# Changing a nanobody against a molybdate-binding protein

The target is the substrate-binding protein of a molybdate ABC transporter from Actinomycetaceae. Its site spans helical surfaces, exposed strand backbone and adjoining loops.

Target sequence: MKKTAKIFATLAAASMMLAACSGSPAPADKEGAEPQTLTVFAAASLNKVFPQIAEEVFEPANEGVKVSFSFEGSSTLVDQLKNGAPADVFASADTRNMDKATDADLVEAPEPFALNTLTLIVPAGNPGGVTGLDDSLKSAKVIKCHAEVPCGNLTNKVLNEAGIELTPVSEEQKVTDVRGKIESGEGDAGFVYMTDAIAAGDKVEIIPIDVKGVNEYPIAVVKDSKSGKLARKFIEAVLSDEGQELLKQYGFARP

Starting nanobody: QVQLQESGGGLVQAGGSLRLSCAASGSSFDDDFFGWYRQAPGKQREFVAISRVLYRQYAGSVKGRFTISRDNAKNTVYLQMNSLEPEDTAVYYCNVIEGFKLYWGQGTQVTVSA

Co-folded model of the target and the binder:
Amino acid sequence: MKKTAKIFATLAAASMMLAACSGSPAPADKEGAEPQTLTVFAAASLNKVFPQIAEEVFEPANEGVKVSFSFEGSSTLVDQLKNGAPADVFASADTRNMDKATDADLVEAPEPFALNTLTLIVPAGNPGGVTGLDDSLKSAKVIKCHAEVPCGNLTNKVLNEAGIELTPVSEEQKVTDVRGKIESGEGDAGFVYMTDAIAAGDKVEIIPIDVKGVNEYPIAVVKDSKSGKLARKFIEAVLSDEGQELLKQYGFARP
Amino acid sequence: QVQLQESGGGLVQAGGSLRLSCAASGSSFDDDFFGWYRQAPGKQREFVAISRVLYRQYAGSVKGRFTISRDNAKNTVYLQMNSLEPEDTAVYYCNVIEGFKLYWGQGTQVTVSA
């Protein structure tokens, strides 16, 4: 019978496999161990969308894996990488900070995955009376990112192009700290990304400004990663149609 | 090239209603930011409403009276303005942020008489 070879091979393999297991090592750690962790260093502006991409796109396709995020300013993250911090993936809110990682030979070839641009937000109700890139900012408690942070570099470009000189009451190391201080009413106005304004929801109001620049977001595998294959799969999830649709819902554009 | 054309402005008595339309051409704007802004004579342009997908936000002075909406099939954004007050008198502009570029319409006059 020409079909007995299929049935015989299945049963014989099963028997030999069971006998081998009596002397085999303990079952794989995955059955009784913590999930494998992929560490992603990501620009603070990604702090809503990246967890959603992980939960909805990446983790369902990679059983037994969880993503751990560090959300900071891209300048802080690249400094941490240069100091040997363990990470598997680095996503920057601009090319300038990714270039620092590339120049230090810390990452594989970066890929662009998103665009973002600047806006101006105020606390709900606009208690500071801010109207735009105009003199109303000079009497307001303005918060922005430090110049080395991607949001700060873009803010300085926008202010310079508009001919606006101002003295901010504080400068932050990540865009989400600017957003948080405006949400709480600690500042009268803050320069953030459009995606941060969306993430803040009804806690803030958007003051429209004319912006002629964008930040390009690159993503890369960290060379010292011991999880390089999973790191590439996370990047694939970000670049996938599903990942890009989520990015779009949060206000990012395709590069 | 993106082009925007507002319509639906006019003269209305206080307490009345108007619906402004903003017809867009040049591409599909289903996922873009649309906004309504207004400028009274001698004043700076001010925020009225903005929307994108499910995101909606209104100026405090118009919350509960104005509603931004869109009809993607007509590539048109609306501002339903109810319980109008004389302080709502302004030229109303729509805008779109498409690919992070800001485009403005020509404006439509709204005049609310006491």

Numbering is sequential along each chain rather than by an antibody scheme. Residues 1–114 named here are the binder's, and all higher numbers are the target's. All structures and binding effects were computed, and none was tested experimentally.

Initially, the binder's Phe33 and Tyr55 covered target Ile198, Asp31 formed a salt bridge with Lys248, and CDR3 lay against Thr117 and Ile209. Each design was built from the best so far, the parent sequence.

## R52Y+L54H

The predicted effect of R52Y+L54H on binding was a large improvement. In CDR2, Arg52 had hydrogen-bonded to the target backbone at Lys248 and Gln249. Tyr52 kept the Lys248 bond and settled against Ile198, Lys248 and Gly251, suggesting that a hydroxyl-tipped ring suits this partly nonpolar patch. Position 54 made no steady contact before or after, so tyrosine was the likelier contributor, though untested alone. Both changes were carried forward.

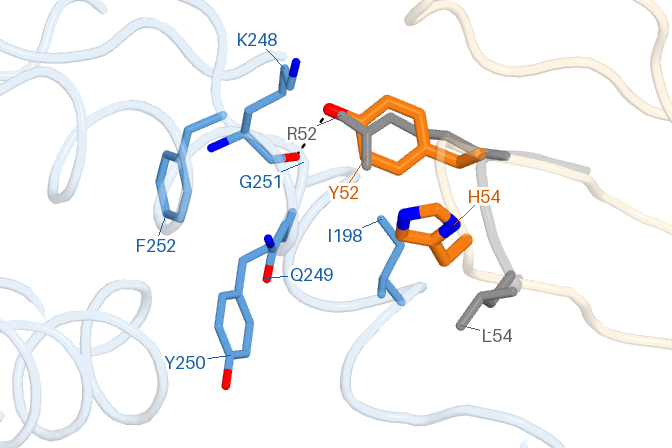
R52Y+L54H near target Ile198, Lys248 and Gly251, with old side chains gray, new ones orange and target residues blue. Here and below, any dashes link polar atoms that lie close in one sampled model; some don't hold up in repeat predictions, and the text doesn't count them.

## F33L+I50A

With F33L+I50A, modeled binding appeared diminished. In CDR1, Phe33 had covered target Met194 and Ile198, whereas leucine reached only Met194. Ala50 in CDR2 gave up a faint touch on Ile206. Less nonpolar surface was probably buried, and the parent sequence stayed.

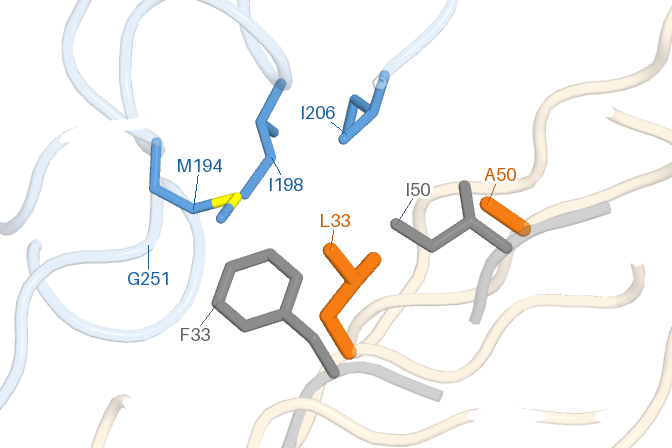
F33L+I50A beside target Met194, Ile198 and Ile206.

## F33L+Q57E+F100Y

With F33L+Q57E+F100Y in place, the binder was predicted to underperform the parent sequence badly. It could not be placed reliably, leaving its new contacts unknown. Gln57 in CDR2 had hydrogen-bonded to the target backbone beside Asp202, which might repel a glutamate. Phe100 in CDR3 had rested on a patch including Leu115 and Val214. No single change could be blamed.

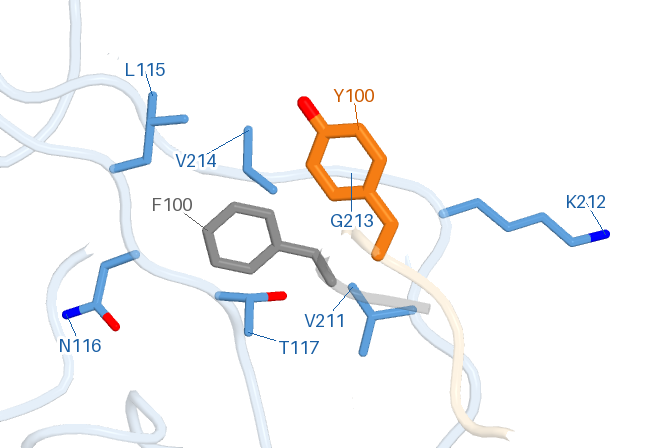
F100Y, laid onto the earlier design's pose, near target Leu115, Thr117 and Val214.

## D31S+F33V

Per the model, binding after D31S+F33V moved sharply downward. Uncharged Ser31 lost the CDR1 salt bridge to target Lys248, while Val33 left Ile198 and only grazed Met194. Either loss could have mattered.

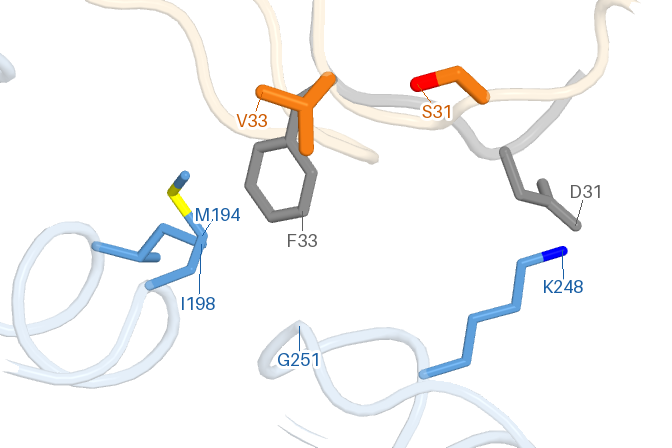
D31S+F33V near target Met194, Ile198 and Lys248.

## Y55L+L102F

Checked in silico, Y55L+L102F looked like a major downgrade. In CDR2, Leu55 only brushed target Ile198, where tyrosine had sat firmly. In CDR3, Phe102 kept leucine's contact with Pro208 but lost Ile209. Phe33 also slipped off Met194, suggesting that shape mattered as well as hydrophobicity.

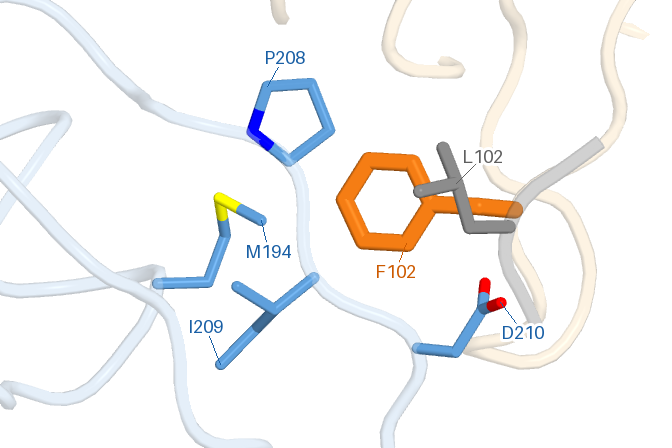
L102F beside target Pro208, Ile209 and Asp210.

## Q57N+G99P

Q57N+G99P was a predicted winner for binding. The shorter Asn57 preserved glutamine's hydrogen bonds to the target backbone at Gly201 and Val204, and its contact with Asp202. Pro99 gained a hydrogen bond from its backbone to Thr117, where glycine had made no steady contact, and may have stiffened CDR3. Nearby, Ile97 reached Pro208, although Phe100 left Thr117 and Ala253. The pair entered the parent sequence.

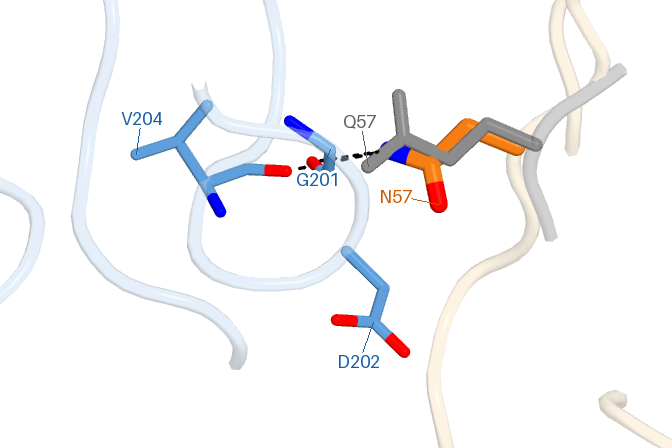
Q57N beside target Gly201, Asp202 and Val204.

## F33T+Y55D+L102I

The computed effect of F33T+Y55D+L102I was a large reduction in binding. Thr33 lost target Met194 and Ile198, and Asp55 scarcely reached Ile198. Small polar side chains probably covered this nonpolar surface poorly. Ile102 also traded leucine's contacts along Pro208–Asp210 for Lys212.

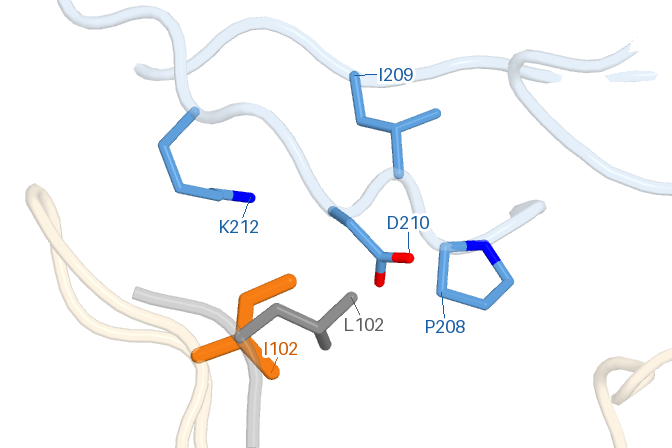
L102I near target Pro208, Ile209, Asp210 and Lys212.

## Y52L+Y55S

In the presence of Y52L+Y55S, predicted binding was greatly diminished. Leu52 still met target Ile198 but lost Gly251 and Lys248, including the hydrogen bond its side chain could not make. Ser55 fell out of contact, and Asn57 lost its bonds to the target backbone. The tyrosines may have helped seat the whole of CDR2.

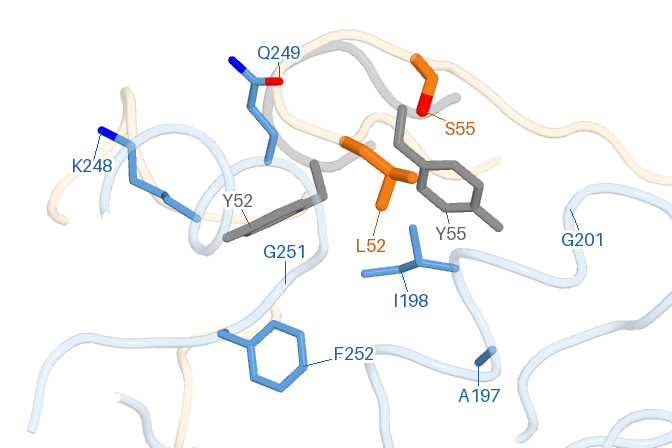
Y52L+Y55S near target Ile198, Lys248 and Gly251.

## E98T+K101G+L102A

With E98T+K101G+L102A, the binder was predicted to outbind the parent sequence. These CDR3 residues themselves touched little: Thr98 newly grazed target Thr117, Gly101 dropped a faint contact with Lys212, and Ala102 only skimmed the Pro208–Asp210 stretch that leucine had covered. However, the binder's Asn95 gained Pro208 and Trp104 hydrogen-bonded to Asp210, while Phe100 left Val214. Smaller side chains may have let these neighbors approach. All three changes were kept.

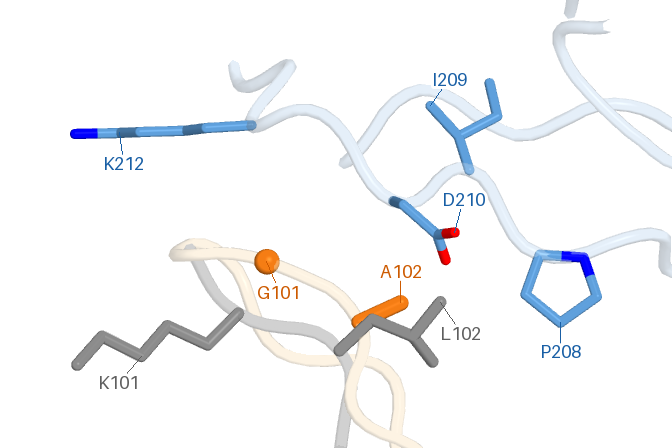
L102A+K101G near target Pro208, Asp210 and Lys212.

## D30E+F33L

Modeled binding after D30E+F33L moved steeply downward. Glu30 in CDR1 lost aspartate's slight contact with target Lys248, and Leu33 again held Met194 without Ile198. Tyr52 and Asn57 also shed contacts, so the disturbance seemed to reach CDR2.

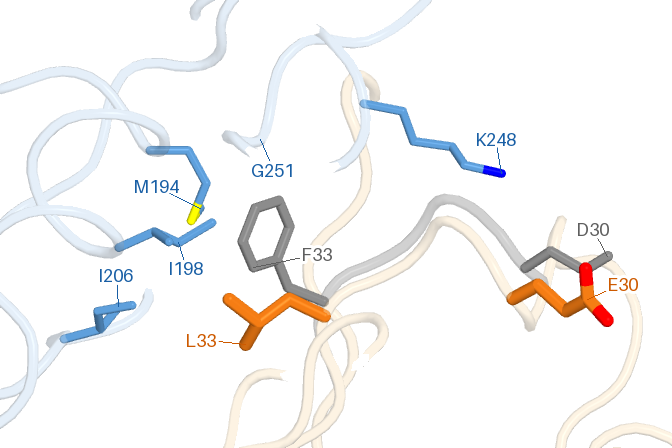
D30E+F33L near target Met194, Ile198 and Lys248.

## Y52E+N57L

In silico, Y52E+N57L looked like a downgrade. Glu52 only brushed target Lys248, despite their opposite charges, and lost tyrosine's hold on Ile198 and Gly251. Leu57 lay against Gly201 and Asp202 but lacked an amide to hydrogen-bond with the target backbone.

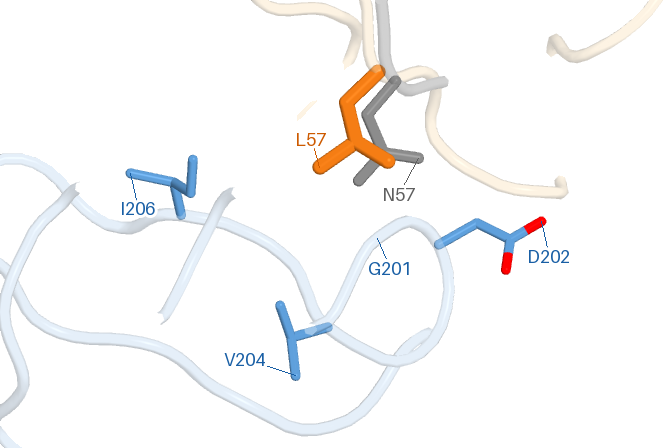
N57L beside target Gly201, Asp202 and Val204.

## N57S+N95Y

N57S+N95Y was a predicted loser for binding. Ser57 exchanged the bonds to the target's Gly201 and Val204 backbone for one to Asp202. Tyr95 in CDR3 touched Pro208 as asparagine had, but Trp104 lost its bond to Asp210. A new bond from framework Arg45 to the Thr131 backbone apparently did not compensate.

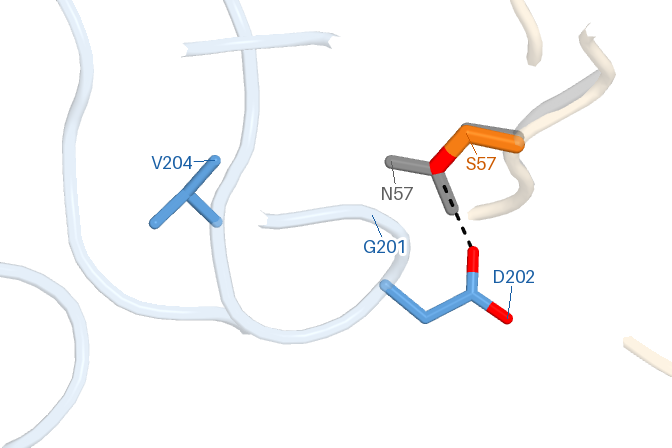
N57S near target Gly201, Asp202 and Val204.

## D31P+N57Y

The modeled effect of D31P+N57Y on binding was a severe reduction, and no trustworthy complex emerged. Proline removed the charge that had paired with target Lys248, and tyrosine replaced the small amide at Gly201 and Val204 with a bulky ring. Either might explain the result.

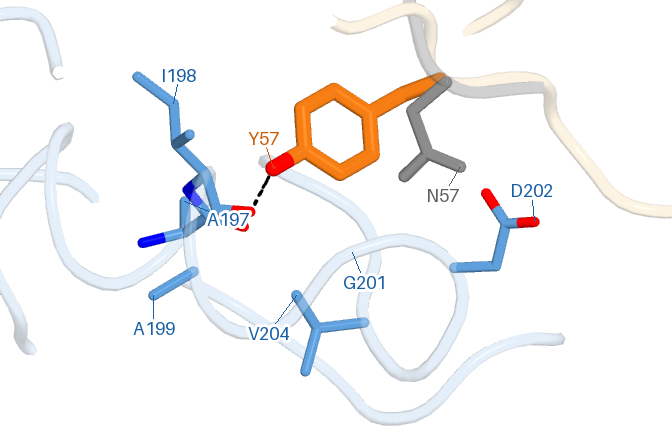
N57Y near target Gly201, Asp202 and Val204.

## F33L+Y52R

With F33L+Y52R, predicted binding appeared much diminished. The restored Arg52 hydrogen-bonded to the target backbone at Lys248 and Phe252 and touched Gly251, but neither it nor Leu33 retained Ile198. Backbone bonds apparently could not make up for that lost nonpolar contact.

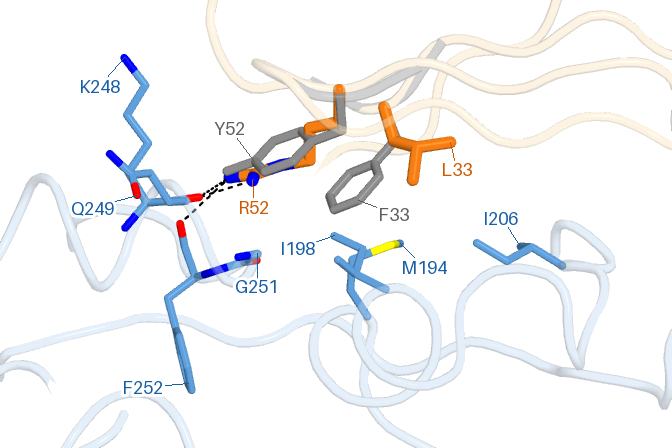
F33L+Y52R near target Met194, Ile198, Lys248 and Phe252.

## The resulting nanobody

The best design carried R52Y+L54H+Q57N+E98T+G99P+K101G+L102A. It was predicted to bind far better than the start, with a confidently modeled interface.

Final sequence: QVQLQESGGGLVQAGGSLRLSCAASGSSFDDDFFGWYRQAPGKQREFVAISYVHYRNYAGSVKGRFTISRDNAKNTVYLQMNSLEPEDTAVYYCNVITPFGAYWGQGTQVTVSA

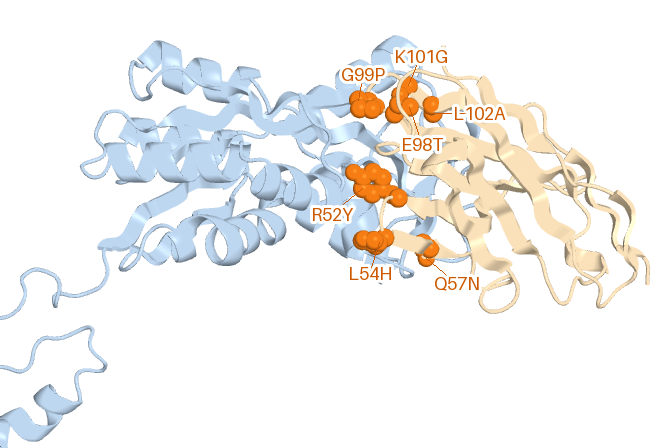
The final complex, with the target pale blue, the binder pale orange and side chains that differ from the start as orange spheres.

## What this target wants

Because changes always came in groups, preferences at single positions are inferences. The predictions favored aromatic cover for target Ile198 from the binder's Phe33, Tyr52 and Tyr55, with Phe33 also reaching Met194. They favored holding target Lys248 through an acidic residue at 31 and the hydrogen bond from Tyr52, and meeting the Gly201 and Val204 backbone with an amide at 57.

In CDR3, they favored proline at 99 and small residues at 101 and 102, with Asn95 and Ile97 against target Pro208. The framework contributed too: Tyr37 hydrogen-bonded to the Ile206 backbone, Trp104 to Asp210, and Lys63 formed a salt bridge with Asp202.

The predictions argued against giving up the rings at 33, 52 or 55, the charge at 31 or the amide at 57, and against phenylalanine or isoleucine at 102.